Editing a nanobody against a TnsA-like endonuclease subunit

The surface this nanobody covers is a helical stretch and an adjoining loop on the TnsA-like heteromeric transposase endonuclease subunit of Nonomuraea glycinis (the sequence may be just one domain). All structures and effects on binding here are computed, so read them as plausible guesses rather than measurements.

Target: MEFARRWLNYTTRLDVPWTVYDNERFTTLRRPDLTVHRFDMAGHFLDPPGRDFYAEVKKYEKQSDLKKQYEEFLVNCYAVTCHMLDTQLDKNTQFFWISWSPHSATRWQELASPTELSTACYAHPHILGGAKLTGERMNLVASRLWLLILSDKHSELMMRPEYFMHVKAQAIKDAS

Starting nanobody: EVQLVESGGGLVQAGGSLRLSCVASGITFNDDAHAWYRQPPGNERDWVATILEDSTHYADSVKGRFTVSRDNAKNTLYLQMNSLEPEDTATYYCWDGDGDIWGQGTLVTVSS

In silico complex, binder last:
């Protein structure tokens, strides 16, 4: 988790101030039945500002568990987005799946499609938490999914903190 | 009071066909998600087919053999099952996605 947080903070336009270990309140979203899902990390985009995001990080998982966990991630993203839409709290929230291996190499390009999202919802109706299934919302949530595959070699892409902190501090200030 | 009642199950030879029906009362089938699930003996309930806004979706194991449809005038969801195989043996359940409502199930047994 900490590698993914540092990598996002030092290589991308994301700011990741919270993990579930800092304060799980900031990584927790509600479903329509008011049950909750806890993500691993939360933050926001610096450029353009105004979007927040939530992420799941799967570094130490067995390969056999990743497909089911990804499907559950999709259903949770759908369910919590429905709640935010129903309560007018949606701020164009984005969702990141961060892992060190794909659970399906042959279908990787399709994993964030509306079809993959809808199939996951059909397979796991118990996770919907009262979320109503619609084609419009399937398309909306699918457009908000980000898939990242990291390796330890990606640490070589991070800027040194002394170079980056000035630029990032200015970007955070401008996003305010 | 909301109910979903499945019918049309029974014993059928492999290669045969059955048509399942699910009649709703207390709710009206509409553009929301309506689906069929099945529970094989001693196993968990599996997704079979869904109709959502006139689009149909199928589990890989039934594609090309099963067809889900909805008759809004009769307030009925259908599952046409063709080319039945022994692994299709299960209790079949109707599901309404809007209310998260389940039927009581209808048993389908496919003999070899």
């Amino acid at each position: 988790m900490e590698f993914a947080r540092r990598w996002l903070n030092y290589t991308t336009r994301l700011d990741v101030p919270w993990t579930v270990y800092d304060n799980e309140r900031f990584t927790t979203l509600r479903r329509p039945d008011l049950t909750v899902h806890r993500f691993d990390m939360a933050g926001h985009f610096l450029d353009p500002p105004g979007r927040d995001f939530y992420a799941e990080v799967k570094k130490y998982e067995k390969q056999s568990d990743l497909k089911k966990q990804y499907e559950e991630f999709l259903v949770n993203c759908y369910a919590v987005t429905c709640h935010m839409l129903d309560t007018q709290l949606d701020k164009n929230t984005q969702f990141f799946w961060i892992s060190w291996s794909p659970h399906s190499a042959t279908r990787w390009q399709e994993l964030a499609s509306p079809t993959e999202l809808s199939t996951a919802c059909y397979a796991h109706p118990h996770i919907l938490g009262g979320a109503k299934l619609t084609g419009e919302r399937m398309n909306l949530v699918a457009s908000r999914l980000w898939l990242l595959i990291l390796s330890d070699k990606h640490s070589e892409l991070m800027m040194r903190p002394e170079y980056f902190m000035h630029v990032k501090a200015q970007a955070i200030k401008d996003a305010s | 009071e909301v109910q979903l009642v499945e019918s049309g199950g029974g014993l059928v030879q492999a290669g045969g066909s059955l048509r399942l029906s699910c009649v709703a009362s207390g709710i009206t089938f509409n553009d929301d998600a309506h689906a069929w699930y099945r529970q094989p003996p001693g196993n968990e309930r599996d997704w079979v087919a869904t109709i959502l806004e006139d689009s149909t979706h199928y589990a890989d194991s039934v594609k090309g053999r099963f067809t889900v449809s909805r008759d809004n005038a009769k307030n009925t969801l259908y599952l046409q099952m063709n080319s039945l195989e022994p692994e299709d043996t299960a209790t079949y359940y109707c599901w309404d996605g809007d209310g998260d409502i389940w039927g009581q199930g209808t048993l389908v047994t496919v003999s070899s």

Numbering runs sequentially along each chain, with no antibody scheme. In the starting model, the binder's Trp47, Thr50 and His57 gather around the target's helical Tyr122, while framework Tyr37 hydrogen-bonds to its backbone. The binder's Tyr37, Trp95 and Trp102 meet target Pro125, and the CDRs reach the target's loop at Lys132 to Thr134. Each variant is built on the current lead and compared with it.

H57Y replaces the binder's CDR2 histidine, which rests against target Tyr122. Taken on its own, it appears to disfavor predicted binding strongly. The model cannot place the variant with confidence, so there are no new contacts to read, but a longer ring may be hard to fit beside Tyr122.

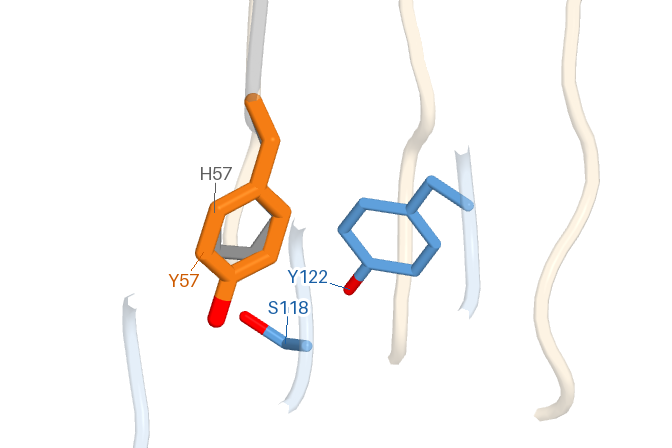
H57Y laid onto the earlier design's pose near target Ser118 and Tyr122, with the old side chain gray, the new one orange and target residues blue. In every panel, a dashed line is a polar contact in that particular model; only those that persist from model to model count as bonds in the text.

L52I changes the CDR2 leucine lying against target Leu133 and Thr134. If it were made, binding would be expected to be badly compromised. Ile52 touches the same residues, so the contacts don't explain the drop. Perhaps branching next to the backbone fits less well, even at identical size.

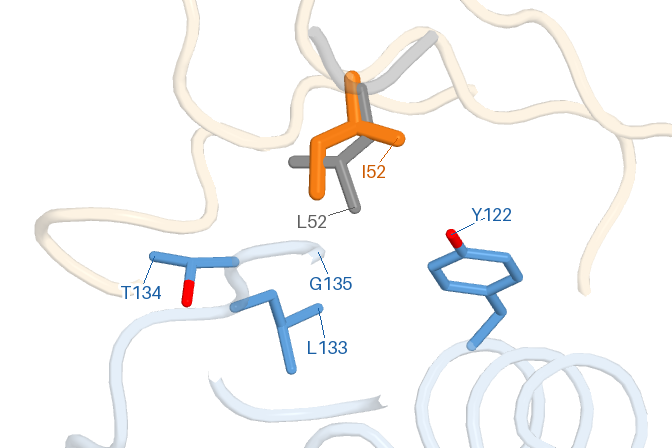
L52I with target Tyr122, Leu133, Thr134 and Gly135.

The next variant combines D32W, H57L and D98L. The binder's Asp32 and Asp98 form salt bridges with target Lys132, and His57 contacts target Tyr122. This variant is predicted to bind far more weakly than the current lead. No reliable pose emerges. Putting hydrophobic groups beside a lysine's charge could be costly, but no edit can be singled out.

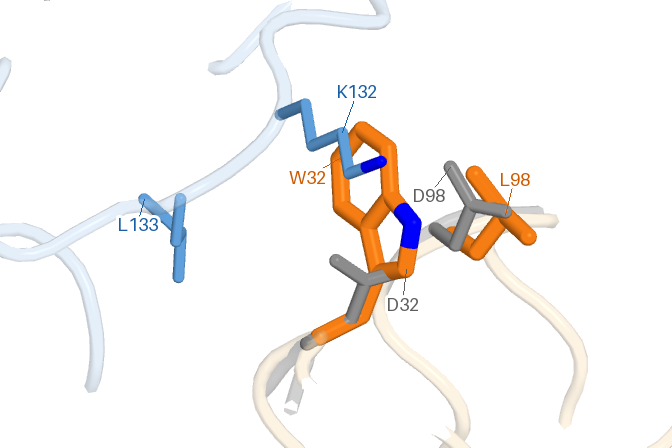
D32W and D98L laid onto the earlier pose, near target Lys132 and Leu133.

T50L, L52Q and E53H all fall in CDR2, where Thr50 touches target Tyr122, Leu52 covers target Leu133 and Thr134, and Glu53 hydrogen-bonds to the backbone of target Gly135. Together they appear to disfavor modelled binding heavily. The docking becomes uncertain, plausibly because several neighboring contacts are disturbed at once.

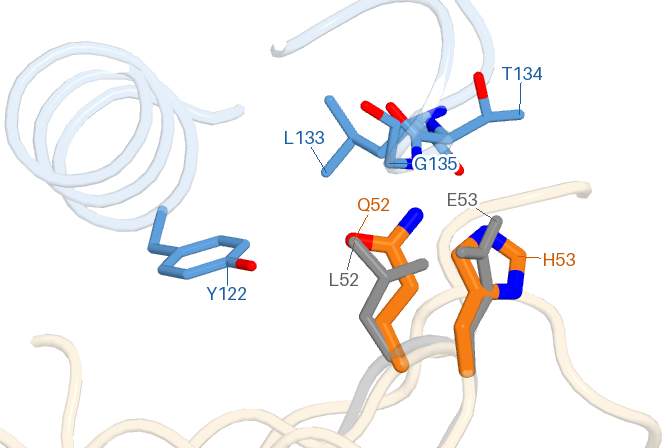
L52Q and E53H laid onto the earlier pose, near target Tyr122 and Leu133 to Gly135.

T50N, L52K and D98S alter the binder's contacts with target Tyr122, the Leu133 and Thr134 patch, and Lys132, respectively. With these edits, binding is predicted to be severely compromised. The model settles on no clear arrangement. A charge facing Leu133 and a lost salt bridge are both possible causes.

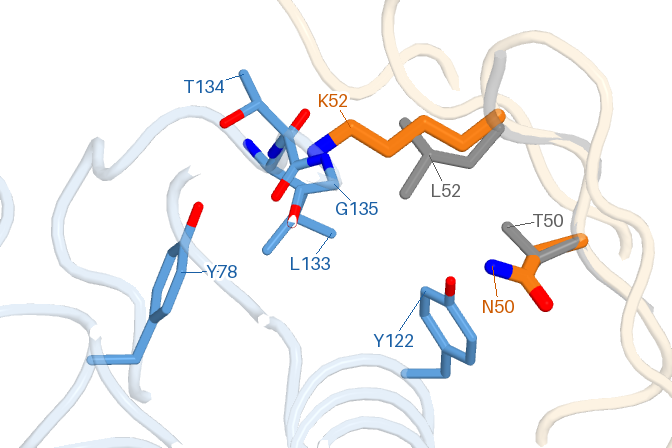
L52K and T50N laid onto the earlier pose, near target Tyr78, Tyr122 and Leu133 to Gly135.

G97N adds a side chain to a CDR3 glycine that has no consistent contact with the target. The variant is predicted to bind more strongly than the current lead, and it takes over that role. Asn97 hydrogen-bonds to the backbone of target Ala131 and Leu133 and also nestles against Leu133. A short amide can both donate and accept hydrogen bonds, which likely suits a loop's exposed backbone.

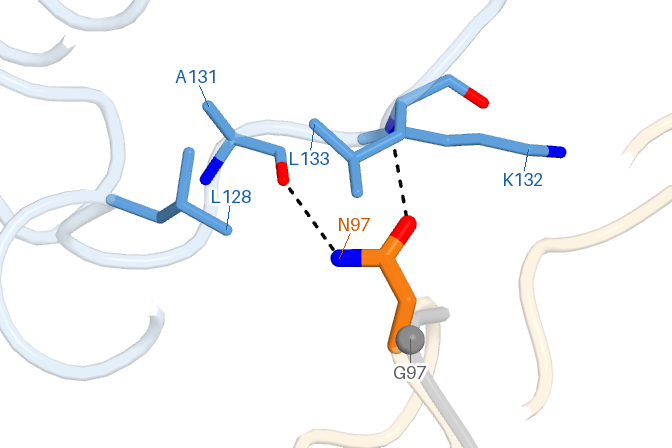
G97N with target Leu128, Ala131, Lys132 and Leu133.

A33T, L52F and E53A come next. In the current lead, the binder's Ala33 and Leu52 both touch target Leu133, and Glu53 bonds to the target's Gly135 backbone. As a set, they appear to disfavor computed binding sharply. The predicted placement is unreliable. Larger side chains may crowd Leu133, and alanine cannot make glutamate's side-chain hydrogen bonds.

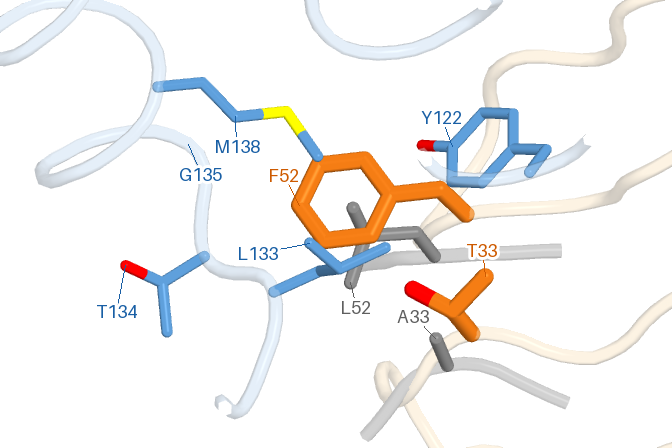
L52F and A33T with target Tyr122, Leu133, Thr134, Gly135 and Met138.

L52G removes the binder side chain that sits against target Leu133. If it were made, binding would be expected to suffer greatly. No trustworthy complex is predicted. Glycine gives up the nonpolar contact and may loosen CDR2. Together with the isoleucine result, this suggests that the position needs leucine's particular shape.

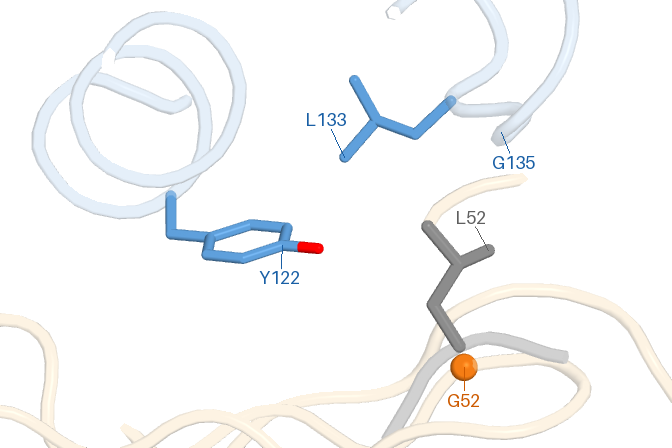
L52G laid onto the earlier pose, near target Tyr122, Leu133 and Gly135.

N97K swaps out the binder asparagine that bonds to the backbone of target Ala131 and Leu133. The variant is predicted to show much weaker binding than the current lead. Its position on the target is unresolved. Lysine is probably too long to reproduce the amide's bonds, and it brings positive charge near target Lys132.

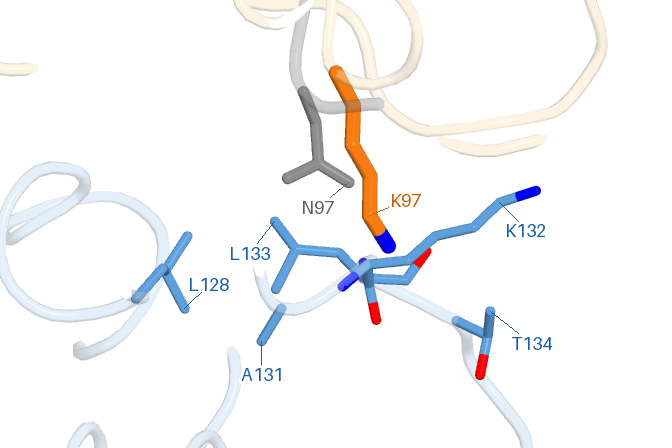
N97K laid onto the earlier pose, near target Leu128 and Ala131 to Thr134.

D32G, H34T and H57T arrive together. By now the binder's Asp32 only grazes target Lys132, His34 has no regular target contact, and His57 still meets target Tyr122. The combination appears to favor predicted binding and becomes the current lead. Thr57 keeps the Tyr122 contact, while Gly32 and Thr34 make no lasting contact. The interface offers no clear explanation, though CDR1 may adopt a more comfortable shape.

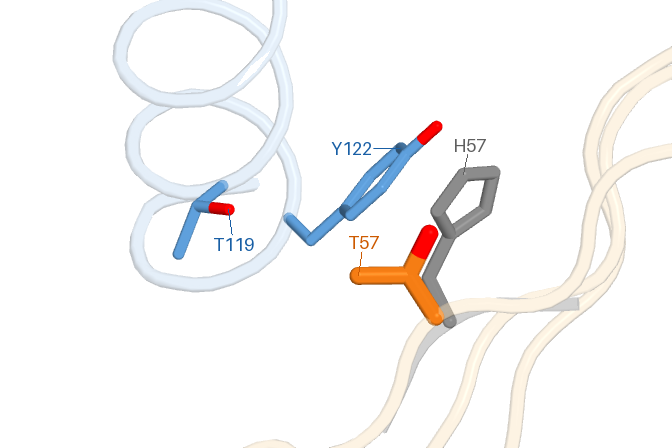
H57T with target Thr119 and Tyr122.

T50R, L52E and N97L replace the binder residues that touch target Tyr122, cover Leu133 and Thr134, and bond to the Ala131 and Leu133 backbone, respectively. If they were made, the expected binding would be deeply compromised. The model finds no convincing pose. Charges land on largely nonpolar contacts and leucine lacks the amide, any of which could matter.

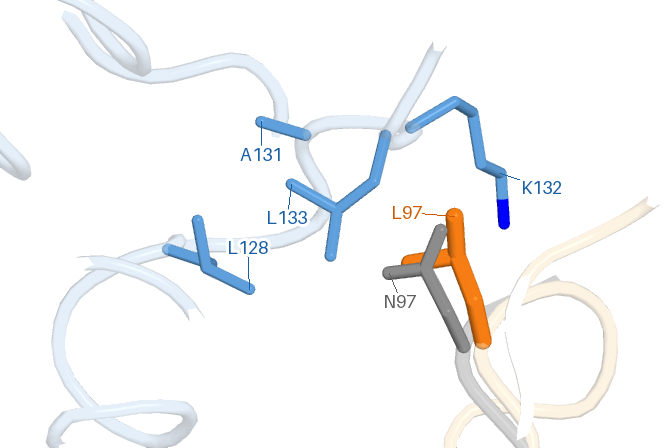
N97L laid onto the earlier pose, near target Leu128 and Ala131 to Leu133.

T50F puts an aromatic ring in place of the binder threonine next to target Tyr122. The variant is predicted to bind more weakly than the current lead, though the drop is less drastic than the earlier ones. Phe50 still touches Tyr122, and the binder's Trp47 gains contact with target Ala123. The ring may shift the fit around the helix, so added contact need not help.

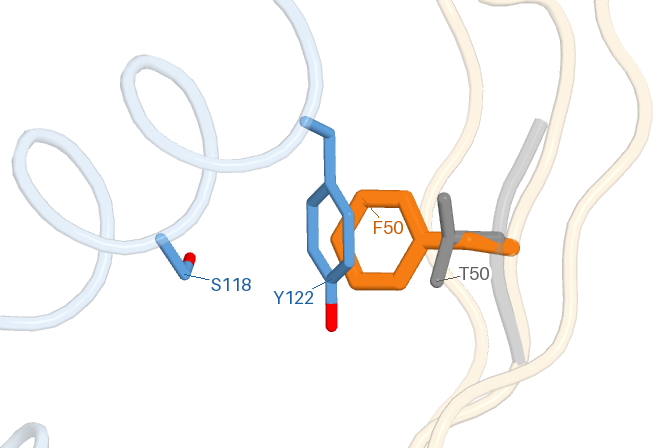
T50F with target Ser118 and Tyr122.

G32D, T57H and N97G restore starting residues. The binder's Gly32 has no stable target contact, Thr57 touches target Tyr122, and Asn97 holds the target loop at Ala131 and Leu133. Taken together, the edits appear to disfavor modelled binding strongly. His57 retains Tyr122, but Asp32 and Gly97 make no dependable contacts, and the binder's Trp95 loses target Leu133. Losing Asn97 is a likely contributor, given the earlier G97N result.

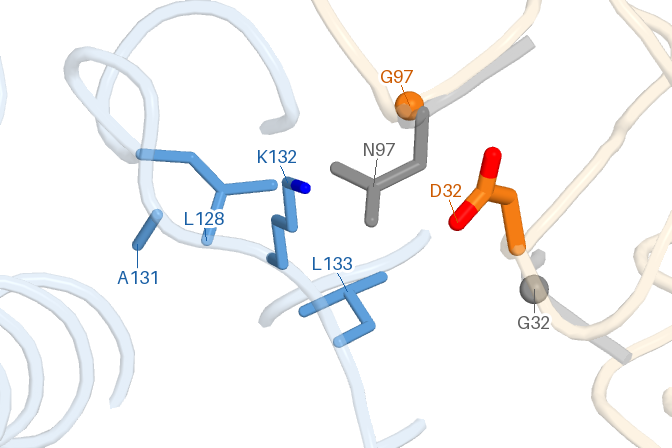
N97G and G32D with target Leu128 and Ala131 to Leu133.

T50S, L52Y and D98Y change binder residues that touch target Tyr122, cover Leu133 and Thr134, and brush Lys132, respectively. With them, predicted binding would be much poorer. Ser50 keeps Tyr122, and Tyr98 still only skims Lys132. Tyr52 keeps Thr134 and bonds to the Gly135 backbone, but loses Leu133. Elsewhere in the binder, Glu53 loses its Gly135 bond and Thr57 leaves Tyr122, which Trp95 now reaches. This looks like an unhelpful shift of CDR2, though the edits can't be separated.

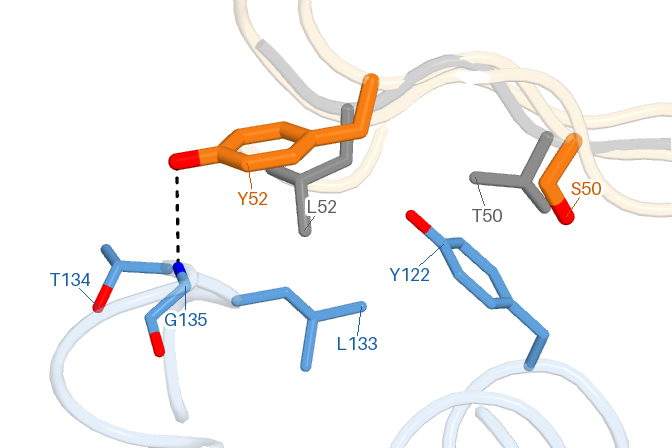
L52Y and T50S with target Tyr122 and Leu133 to Gly135.

T57H alone changes the binder threonine beside target Tyr122. The variant is expected to bind on par with the current lead, which stays in place. His57 makes the same contact, so either residue seems to fit. The earlier gain from D32G, H34T and H57T therefore probably comes from one or both CDR1 edits.

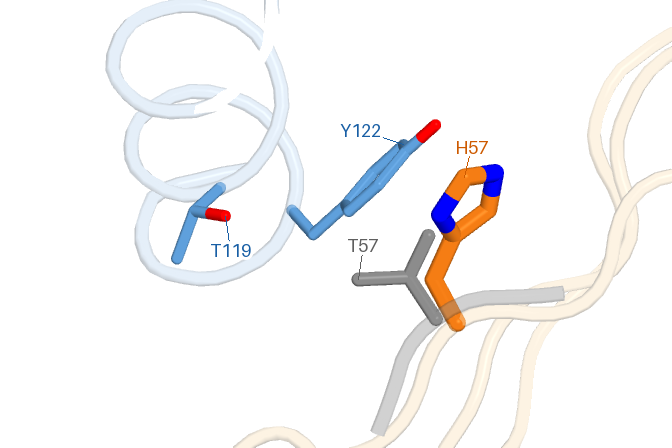
T57H with target Thr119 and Tyr122.

L52R, N97S and D98Y alter the binder's cover over target Leu133 and Thr134, its bonds to the Ala131 and Leu133 backbone, and its faint contact with Lys132. Jointly they appear to disfavor computed binding severely. The binder has no well-defined placement. Arginine may suit the leucine patch poorly, and serine may be too short to bridge the loop.

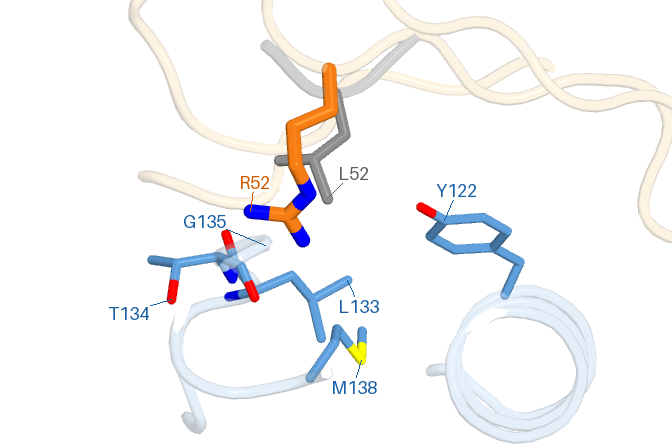
L52R laid onto the earlier pose, near target Tyr122, Leu133 to Gly135 and Met138.

D98N removes the charge from the CDR3 aspartate that just reaches target Lys132. If it were made, predicted binding would be essentially untouched, so the current lead stands. Asn98 makes a backbone hydrogen bond with Lys132. The negative charge seems to contribute little at this stage.

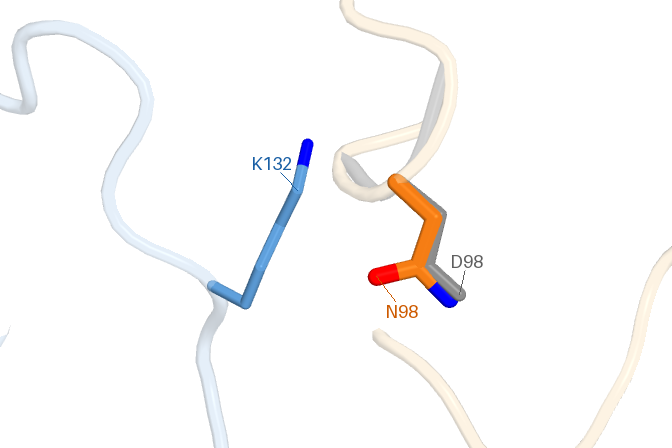
D98N with target Lys132.

The best design overall carries D32G, H34T, H57T and G97N. It is predicted to bind far better than the start, with a confidently modelled interface.

Final nanobody: EVQLVESGGGLVQAGGSLRLSCVASGITFNDGATAWYRQPPGNERDWVATILEDSTTYADSVKGRFTVSRDNAKNTLYLQMNSLEPEDTATYYCWDNDGDIWGQGTLVTVSS

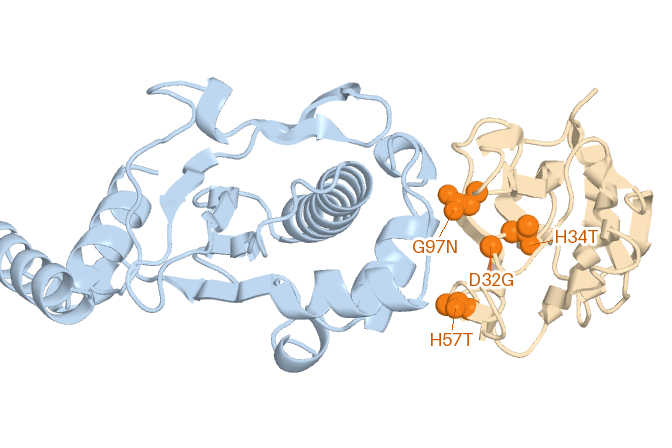
The whole final complex, with the target pale blue, the binder pale orange and side chains that differ from the start as orange spheres.

The predictions favor a binder that holds both the target's helix and its loop. Around target Tyr122 and Pro125, that means the binder's aromatic Tyr37, Trp47, Trp95 and Trp102, none of which was varied, with threonine preferred to phenylalanine at 50 and threonine or histidine at 57. On the loop, they favor the binder's Leu52 against target Leu133 and Thr134, and a short amide at binder position 97 for the Ala131 and Leu133 backbone. The binder's Ala33 and Glu53 also make contact, but were changed only in combinations. Gly32 and Thr34 are favored as a pair, and salt bridges to target Lys132 look dispensable once Asn97 is present. The predictions argue against large rings at binder positions 50 and 57, against lysine or glycine at 97, and against replacing Leu52, even with isoleucine.